A hydrophobic pocket with a charged rim asks two things of a binder: nonpolar side chains that fit the hollow, and polar groups that replace the water pushed off its edge. The target here, a peptidylprolyl isomerase from a basidiomycete fungus, presents such a site, and the binder is a nanobody of 121 residues. All structures and binding outcomes below are computed predictions, with no measurement behind them.

Target sequence: MAKPGNRVSMRYVGKLQNGSVFDSNTKGRPFSFRLGKGEVIKGWDEGVKGMQVGSERRLTCPPHLAYGKTKLPGIPANSTLIFDVKLLEIK

Starting nanobody: QVQLQESGGGLVQAGGSLRLSCAASGRTSSIYVTGWFRQAPGTEREFVAAISWSDGSTYYADSVKGRFTISIDKAKNTVYLQMNSLKPEDTAVYYCAAIGRSRFGIYRYYWGQGTQVTVSS

The two are predicted to dock like this:
């Protein structure tokens, strides 16, 4: 199971509430990060904990668990973000 | 990879001013937003201010509006936080944070090590 401090490798599709995809990683080199260290939004650091390798989750991240007031390319300010994630590997 | 280094913290009396600096190095072309969070003992890290590298848009927490000003010098890859009219409740470790896009990832945060600001009455 994924625990804080683990390095995890993930697949994901990220969507706005209206269903528009703003980012994805569905093939090629997976996305990797150190869980629980603030490298990703809080919604990911909390939502990936306890995942088993090969499992999938849908993470719904309100602004305070995502990017808050900050506008980014493809992500309006104060957005709720929806991620379908799959855990590929725990190191 | 992005590295962030804060400077400018210290001890100041209430009503005083400090200017924090955050120098970015590494893959700075990948940075979209740089800003500041702060954390007092026993509290969660809270947003303070941020500035966009592309268009200069600024964002402020309500608790600091009118007192703090964030700015950017793109030529030096440095973001500044001018803190005026400081209050004891502004006492915290201030962390520079950047939001950037890694080659294989979503927007991620990069963090500095923090600088202490202490406001005495």

Numbering runs sequentially along each chain and follows no antibody scheme. The target's pocket includes Tyr12, Phe31, Ile41, Trp44 and Tyr67, bordered by Asp23, Glu39 and a loop running from Lys69 to Ile75. The nanobody reaches in with CDR3, while CDR1 and CDR2 rest against that loop. Mutations always refer to the nanobody, and the residues they contact belong to the target. The starting design is the initial running best.

The first variant makes four CDR3 mutations: glycine 105 to phenylalanine, isoleucine 106 to tryptophan, tyrosine 107 to tryptophan and tyrosine 109 to arginine. Gly105 grazes the pocket, Ile106 sits among Tyr12, Phe31, Trp44 and Phe83, and Tyr107 lies along Tyr67, Leu72, Pro73 and Ile75. Tyr109 covers Ile41 and Tyr67 and pairs its backbone with that of Glu39. Predicted binding is far weaker, and no reliable pose emerges. Three enlarged side chains in a row may overfill the pocket.

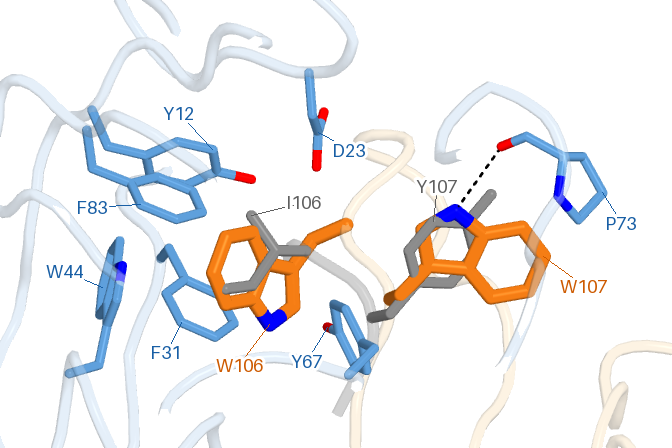
Isoleucine 106 and tyrosine 107 to tryptophan near Tyr12, Trp44 and Tyr67, with old side chains gray, new ones orange and target residues blue. Here and below, any dashes link polar atoms that lie close in one sampled model; the text follows the consensus of the predictions, so the two can differ.

Next come tyrosine 59 to leucine, at a CDR2 contact with Thr70, and two mutations beside the pocket, glycine 105 to arginine and tyrosine 109 to arginine. This variant is predicted to bind much worse, and its placement is uncertain. Bringing two positive charges up against largely nonpolar surfaces is a plausible cause.

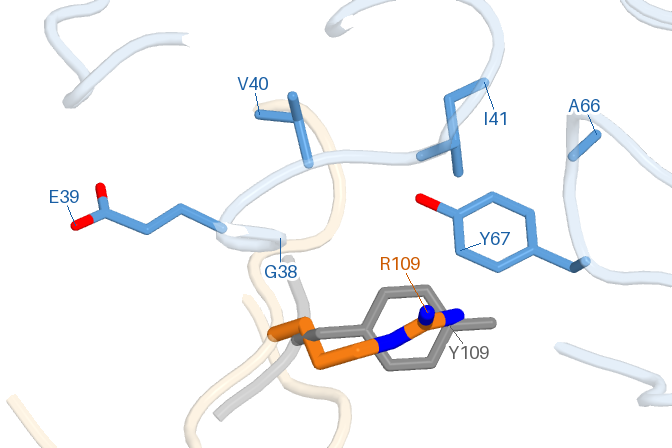
Tyrosine 109 to arginine, with the target's Glu39, Ile41 and Tyr67.

Another variant combines tyrosine 32 to asparagine, phenylalanine 104 to tryptophan, glycine 105 to tyrosine and tyrosine 109 to glycine. Tyr32 of CDR1 rests on Pro73, while Phe104 leans on Arg29 and hydrogen-bonds through its backbone to Asn25. The modelled interface deteriorates severely, leaving no dependable pose. Stripping rings from 32 and 109 while crowding 104 and 105 could each contribute.

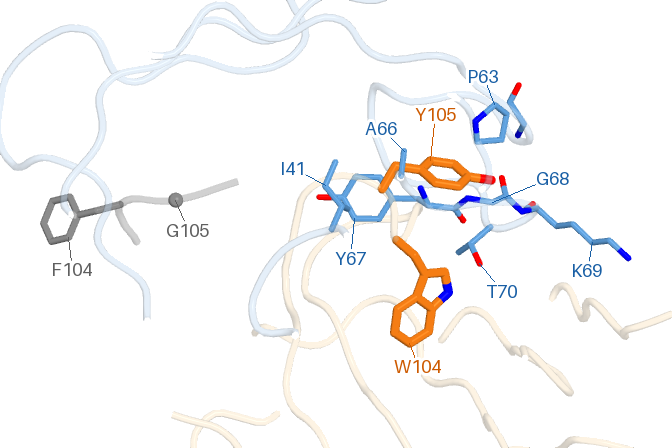
Glycine 105 to tyrosine and phenylalanine 104 to tryptophan, with the variant laid onto the earlier design's pose and the target's Ile41, Tyr67 and Lys69 drawn.

Arginine 101 to lysine, phenylalanine 104 to valine and isoleucine 106 to proline alter, respectively, a salt bridge with Asp23, the contact with Arg29 and the residue deep in the pocket. Predicted binding is stronger, and this becomes the running best. Lys101 and Val104 preserve their predecessors' contacts. Pro106 packs against just Tyr12 and Phe31, and the backbone hydrogen bond to Tyr12 passes to Gly105. Proline may stiffen the loop and suit a pocket that normally receives this residue, though the three mutations share the credit.

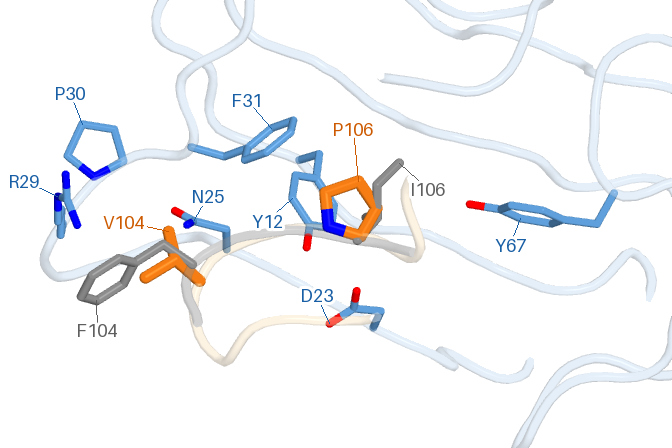
Isoleucine 106 to proline and phenylalanine 104 to valine, near the target's Tyr12, Arg29 and Phe31.

On that background, isoleucine 99 to leucine changes a CDR3 residue lying against Tyr67 and Leu72. It comes with proline 106 to isoleucine in the pocket, and with tyrosine 107 to proline and tyrosine 109 to phenylalanine on either side of Tyr67. The set is expected to reduce affinity sharply, and the nanobody finds no trustworthy position. Individually modest changes may add up when so many surround one target ring.

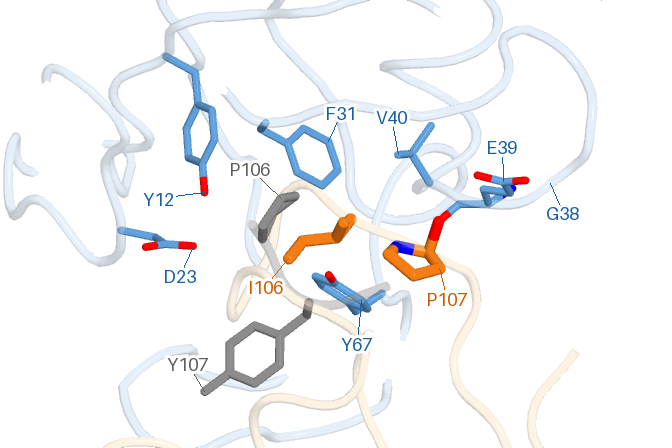
Proline 106 to isoleucine and tyrosine 107 to proline, beside the target's Tyr12, Phe31 and Tyr67.

The same region is varied with isoleucine 99 to threonine, valine 104 to glutamate, tyrosine 107 to aspartate and tyrosine 109 to arginine. Val104 touches Arg29, and the other three all pack against Tyr67. The result is far inferior by the score, with no credible complex. Polar and charged groups probably make poor substitutes for the hydrophobic cover over Tyr67.

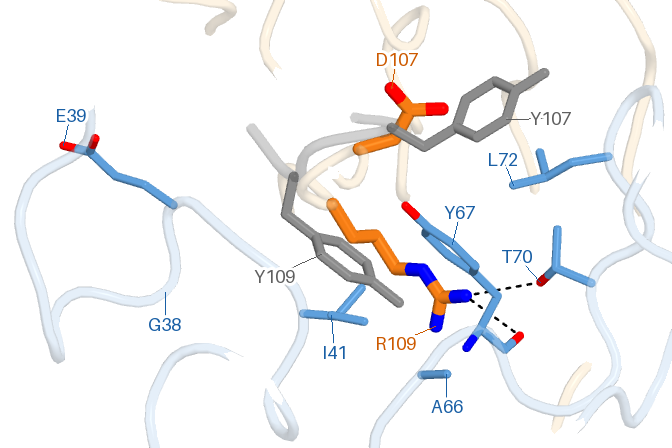
Tyrosine 107 to aspartate and tyrosine 109 to arginine, around the target's Ile41, Tyr67 and Leu72.

Valine 33 to aspartate, in CDR1 against Thr70, is tried with valine 104 to leucine beside Arg29 and proline 106 to valine against Tyr12 and Phe31. Predicted binding weakens greatly, and the pose is unresolved. A partly buried carboxylate at 33 or the loss of proline's constraint might be responsible.

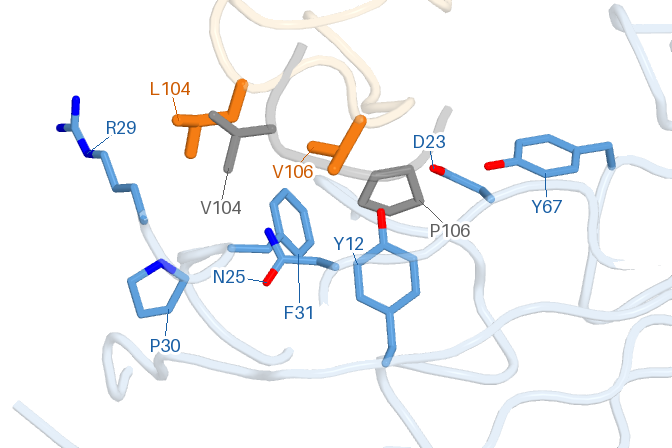
Proline 106 to valine and valine 104 to leucine, with the target's Tyr12, Arg29 and Phe31.

Tyrosine 107 to methionine and tyrosine 109 to asparagine remove the rings that meet Leu72 and Ile41, respectively, and together flank Tyr67. The pair is predicted to bind far worse, without a convincing placement. Methionine is still hydrophobic, so the short, polar asparagine is the likelier culprit, but neither is tested alone.

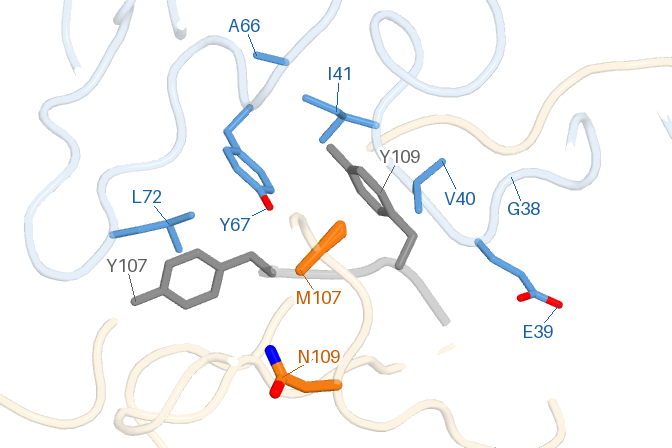
Tyrosine 107 to methionine and tyrosine 109 to asparagine, near the target's Ile41, Tyr67 and Leu72.

A broader set comprises tyrosine 32 to arginine, tyrosine 59 to glutamate, proline 106 to glycine and tyrosine 107 to isoleucine. The three tyrosines line the target's loop, Tyr32 and Tyr107 at Pro73 and Tyr59 at Lys69 and Thr70, while Pro106 occupies the pocket. The modelled interface deteriorates badly and yields no firm pose. Glycine would leave the pocket empty and loosen CDR3 just as the outer contacts change.

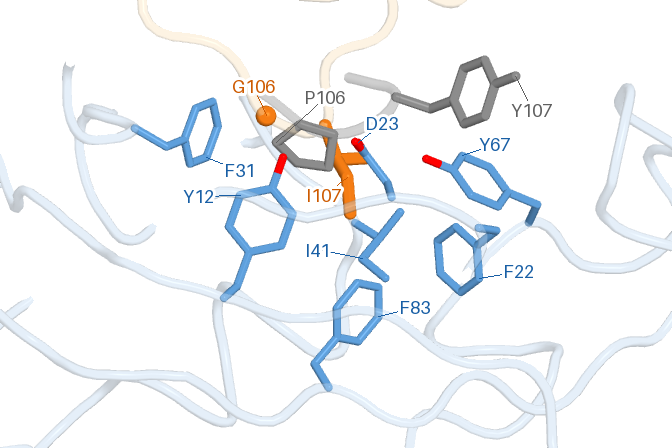
Tyrosine 107 to isoleucine and proline 106 to glycine, with the target's Tyr12, Phe31 and Tyr67.

At the rim, lysine 101 to arginine and valine 104 to asparagine replace the residues that bridge to Asp23 and pack on Arg29. These mutations are expected to enhance affinity, and both enter the running best. Asn104 keeps the backbone bond to Asn25 and adds hydrogen bonds to the backbone of Arg29 and Pro30, whereas Arg101 makes no lasting contact. An amide that satisfies exposed backbone may be the advantage, and the Asp23 salt bridge appears dispensable.

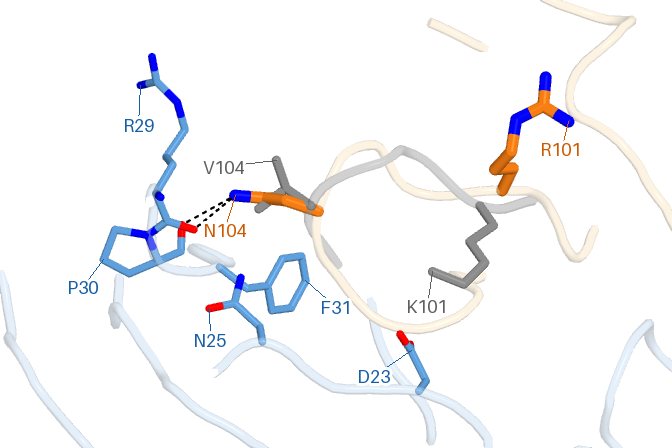
Valine 104 to asparagine and lysine 101 to arginine, near the target's Asp23, Asn25, Arg29 and Pro30.

Serine 29 to aspartate and threonine 34 to isoleucine affect CDR1 residues with no persistent hold on the target. Predicted binding is essentially unchanged, and the running best stays. Neither new side chain engages the target, which fits the neutral result.

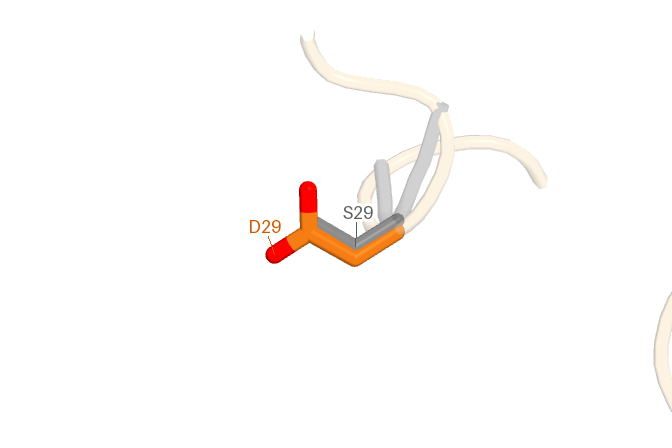
Serine 29 to aspartate, with no target residue close enough to draw.

Proline 106 to valine returns, now with arginine 108 to histidine and tyrosine 109 to histidine. In the running best, Pro106 touches Tyr12, Phe31 and Trp44, Arg108 lies on Glu39, and Tyr109 adds a hydrogen bond to the Ala66 backbone to its earlier contacts. This variant is markedly inferior by the score. Val106 misses Trp44, His108 stays on Glu39, and His109 gains contacts along Gly38 to Val40 but loses Ala66. Farther out, the framework's Glu44 and Tyr60 let go of Lys42 and Lys69, and Asn104 loses its bond to Arg29. A poorer central fit may shift the whole nanobody.

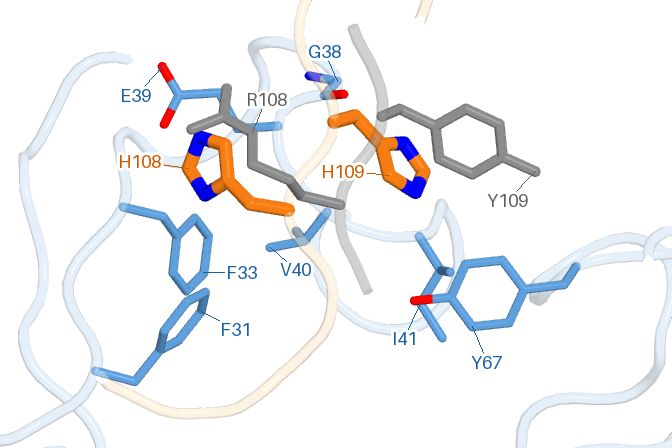
Tyrosine 109 and arginine 108 to histidine, beside the target's Glu39, Ile41 and Tyr67.

Threonine 34 to isoleucine is then paired with glycine 100 to serine, in CDR3; neither original residue contacts the target consistently. Predicted binding is much weaker. The replacements make no steady contact either, so the interface offers no explanation. Since Ile34 was tolerated earlier, Ser100 may disturb the loop's shape in this setting.

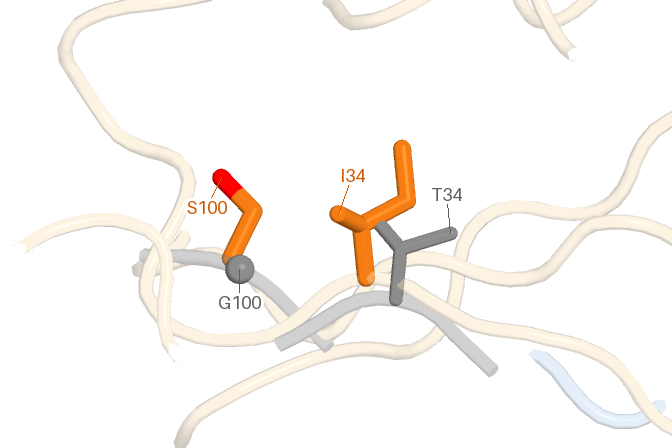
Threonine 34 to isoleucine and glycine 100 to serine, with no target residue near enough to show.

Threonine 34 to isoleucine and glycine 100 to serine appear again, joined by serine 102 to glutamate and tyrosine 107 to proline. Ser102 only brushes Phe31, while Tyr107 stretches from Tyr67 to Pro73 and Ile75. The modelled interface improves, and all four mutations pass into the running best. Glu102 packs on Phe31. Pro107 retains the backbone bond to Tyr67 and the packing on Tyr67 and Leu72, giving up Pro73 and Ile75. The nanobody's Val33 now reaches Leu72, and its Tyr109 releases Ala66. One or both added mutations outweigh the earlier penalty, perhaps because adjacent prolines fix the loop's shape. Pro107 also appeared in a much poorer variant, one lacking Pro106, so its value may depend on its neighbors.

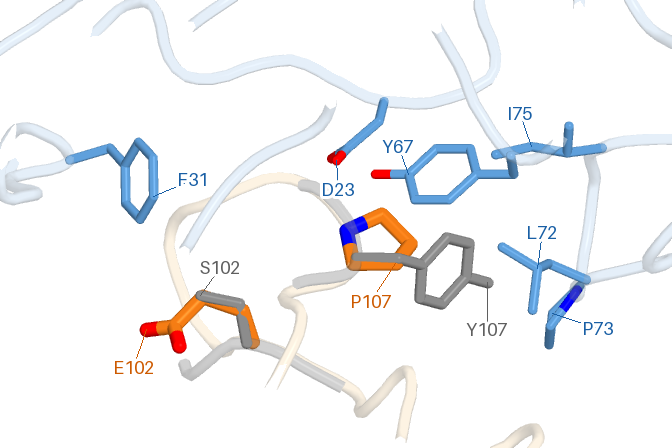
Tyrosine 107 to proline and serine 102 to glutamate, with the target's Phe31, Tyr67 and Leu72.

Isoleucine 99 to alanine, proline 106 to leucine and tyrosine 109 to isoleucine then change the packing on Leu72, the pocket and Ile41, respectively. A steep reduction in affinity is expected, and no pose can be trusted. All three replacements are nonpolar, which suggests that shape matters here as well as hydrophobicity.

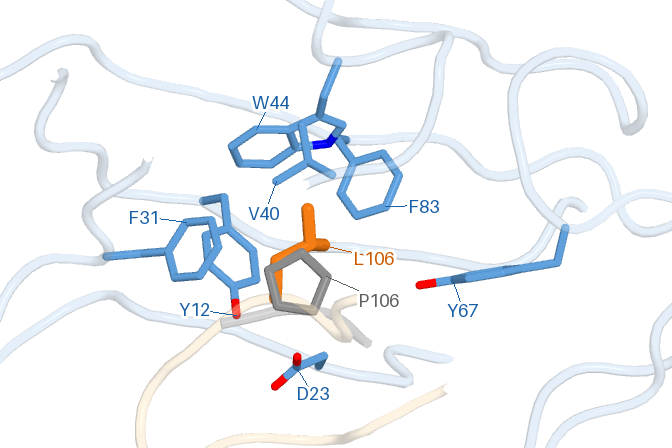
Proline 106 to leucine, among the target's Tyr12, Phe31 and Trp44.

Tyrosine 32 to serine, tyrosine 59 to glutamate and proline 107 to methionine act along the target's loop, where Tyr32 covers Leu72 and Pro73, Tyr59 covers Lys69 and Thr70, and Pro107 meets Tyr67 and Leu72. The variant is predicted to bind considerably worse. Ser32 scarcely reaches its partners, Glu59 keeps only Lys69, and Glu102 leaves Phe31. Met107 preserves the proline's contacts, so lost aromatic packing or a looser CDR3 may account for the decline.

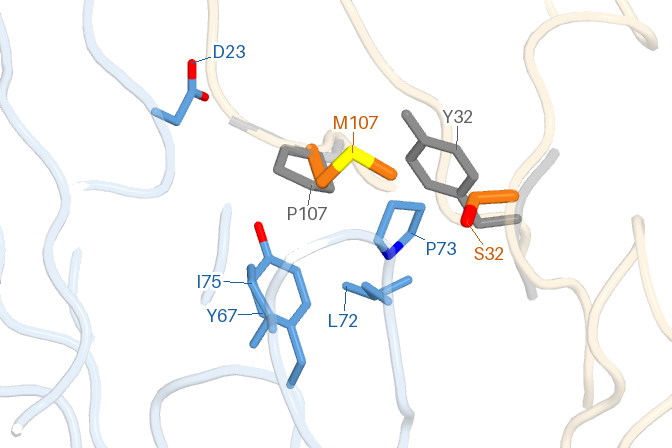
Proline 107 to methionine and tyrosine 32 to serine, near the target's Tyr67, Leu72 and Pro73.

The best design overall carries Ile34, Ser100, Glu102, Asn104, Pro106 and Pro107, with position 101 back at arginine. It is predicted to bind far better than the starting nanobody, and its interface is modelled with confidence.

Final sequence: QVQLQESGGGLVQAGGSLRLSCAASGRTSSIYVIGWFRQAPGTEREFVAAISWSDGSTYYADSVKGRFTISIDKAKNTVYLQMNSLKPEDTAVYYCAAISRERNGPPRYYWGQGTQVTVSS

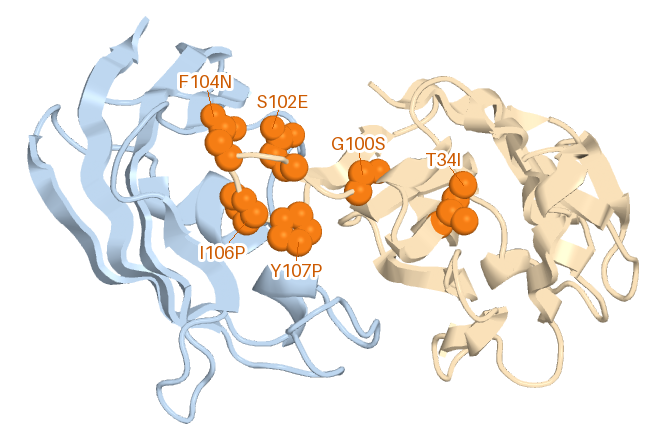
The final complex, with the target pale blue, the nanobody pale orange and side chains that differ from the start as orange spheres.

The predictions favor a compact, constrained CDR3 tip: Gly105 bonding through its backbone to the target's Tyr12, Pro106 seated against Tyr12, Phe31 and Trp44, and, in this setting, Pro107 against Tyr67 and Leu72. They also favor Ile99 and Tyr109 around the target's Tyr67, with the backbone of 109 paired to Glu39. Every variant that changes 99, 105 or 109 fares far worse in the modelling, although always alongside other mutations.

At the rim, the preferred design places a small polar residue at 104 near the target's Asn25, Glu102 against Phe31 and Arg108 in a salt bridge with Glu39. The nanobody's Tyr32, Val33 and Tyr59 supply hydrophobic packing along the loop from Lys69 to Pro73, and its framework Glu44 and Asp62 pair with the target's Lys42 and Lys69. The predictions argue against bulky side chains at the tip, charges over Ile41 and Tyr67, and trading the outer tyrosines for small or charged residues.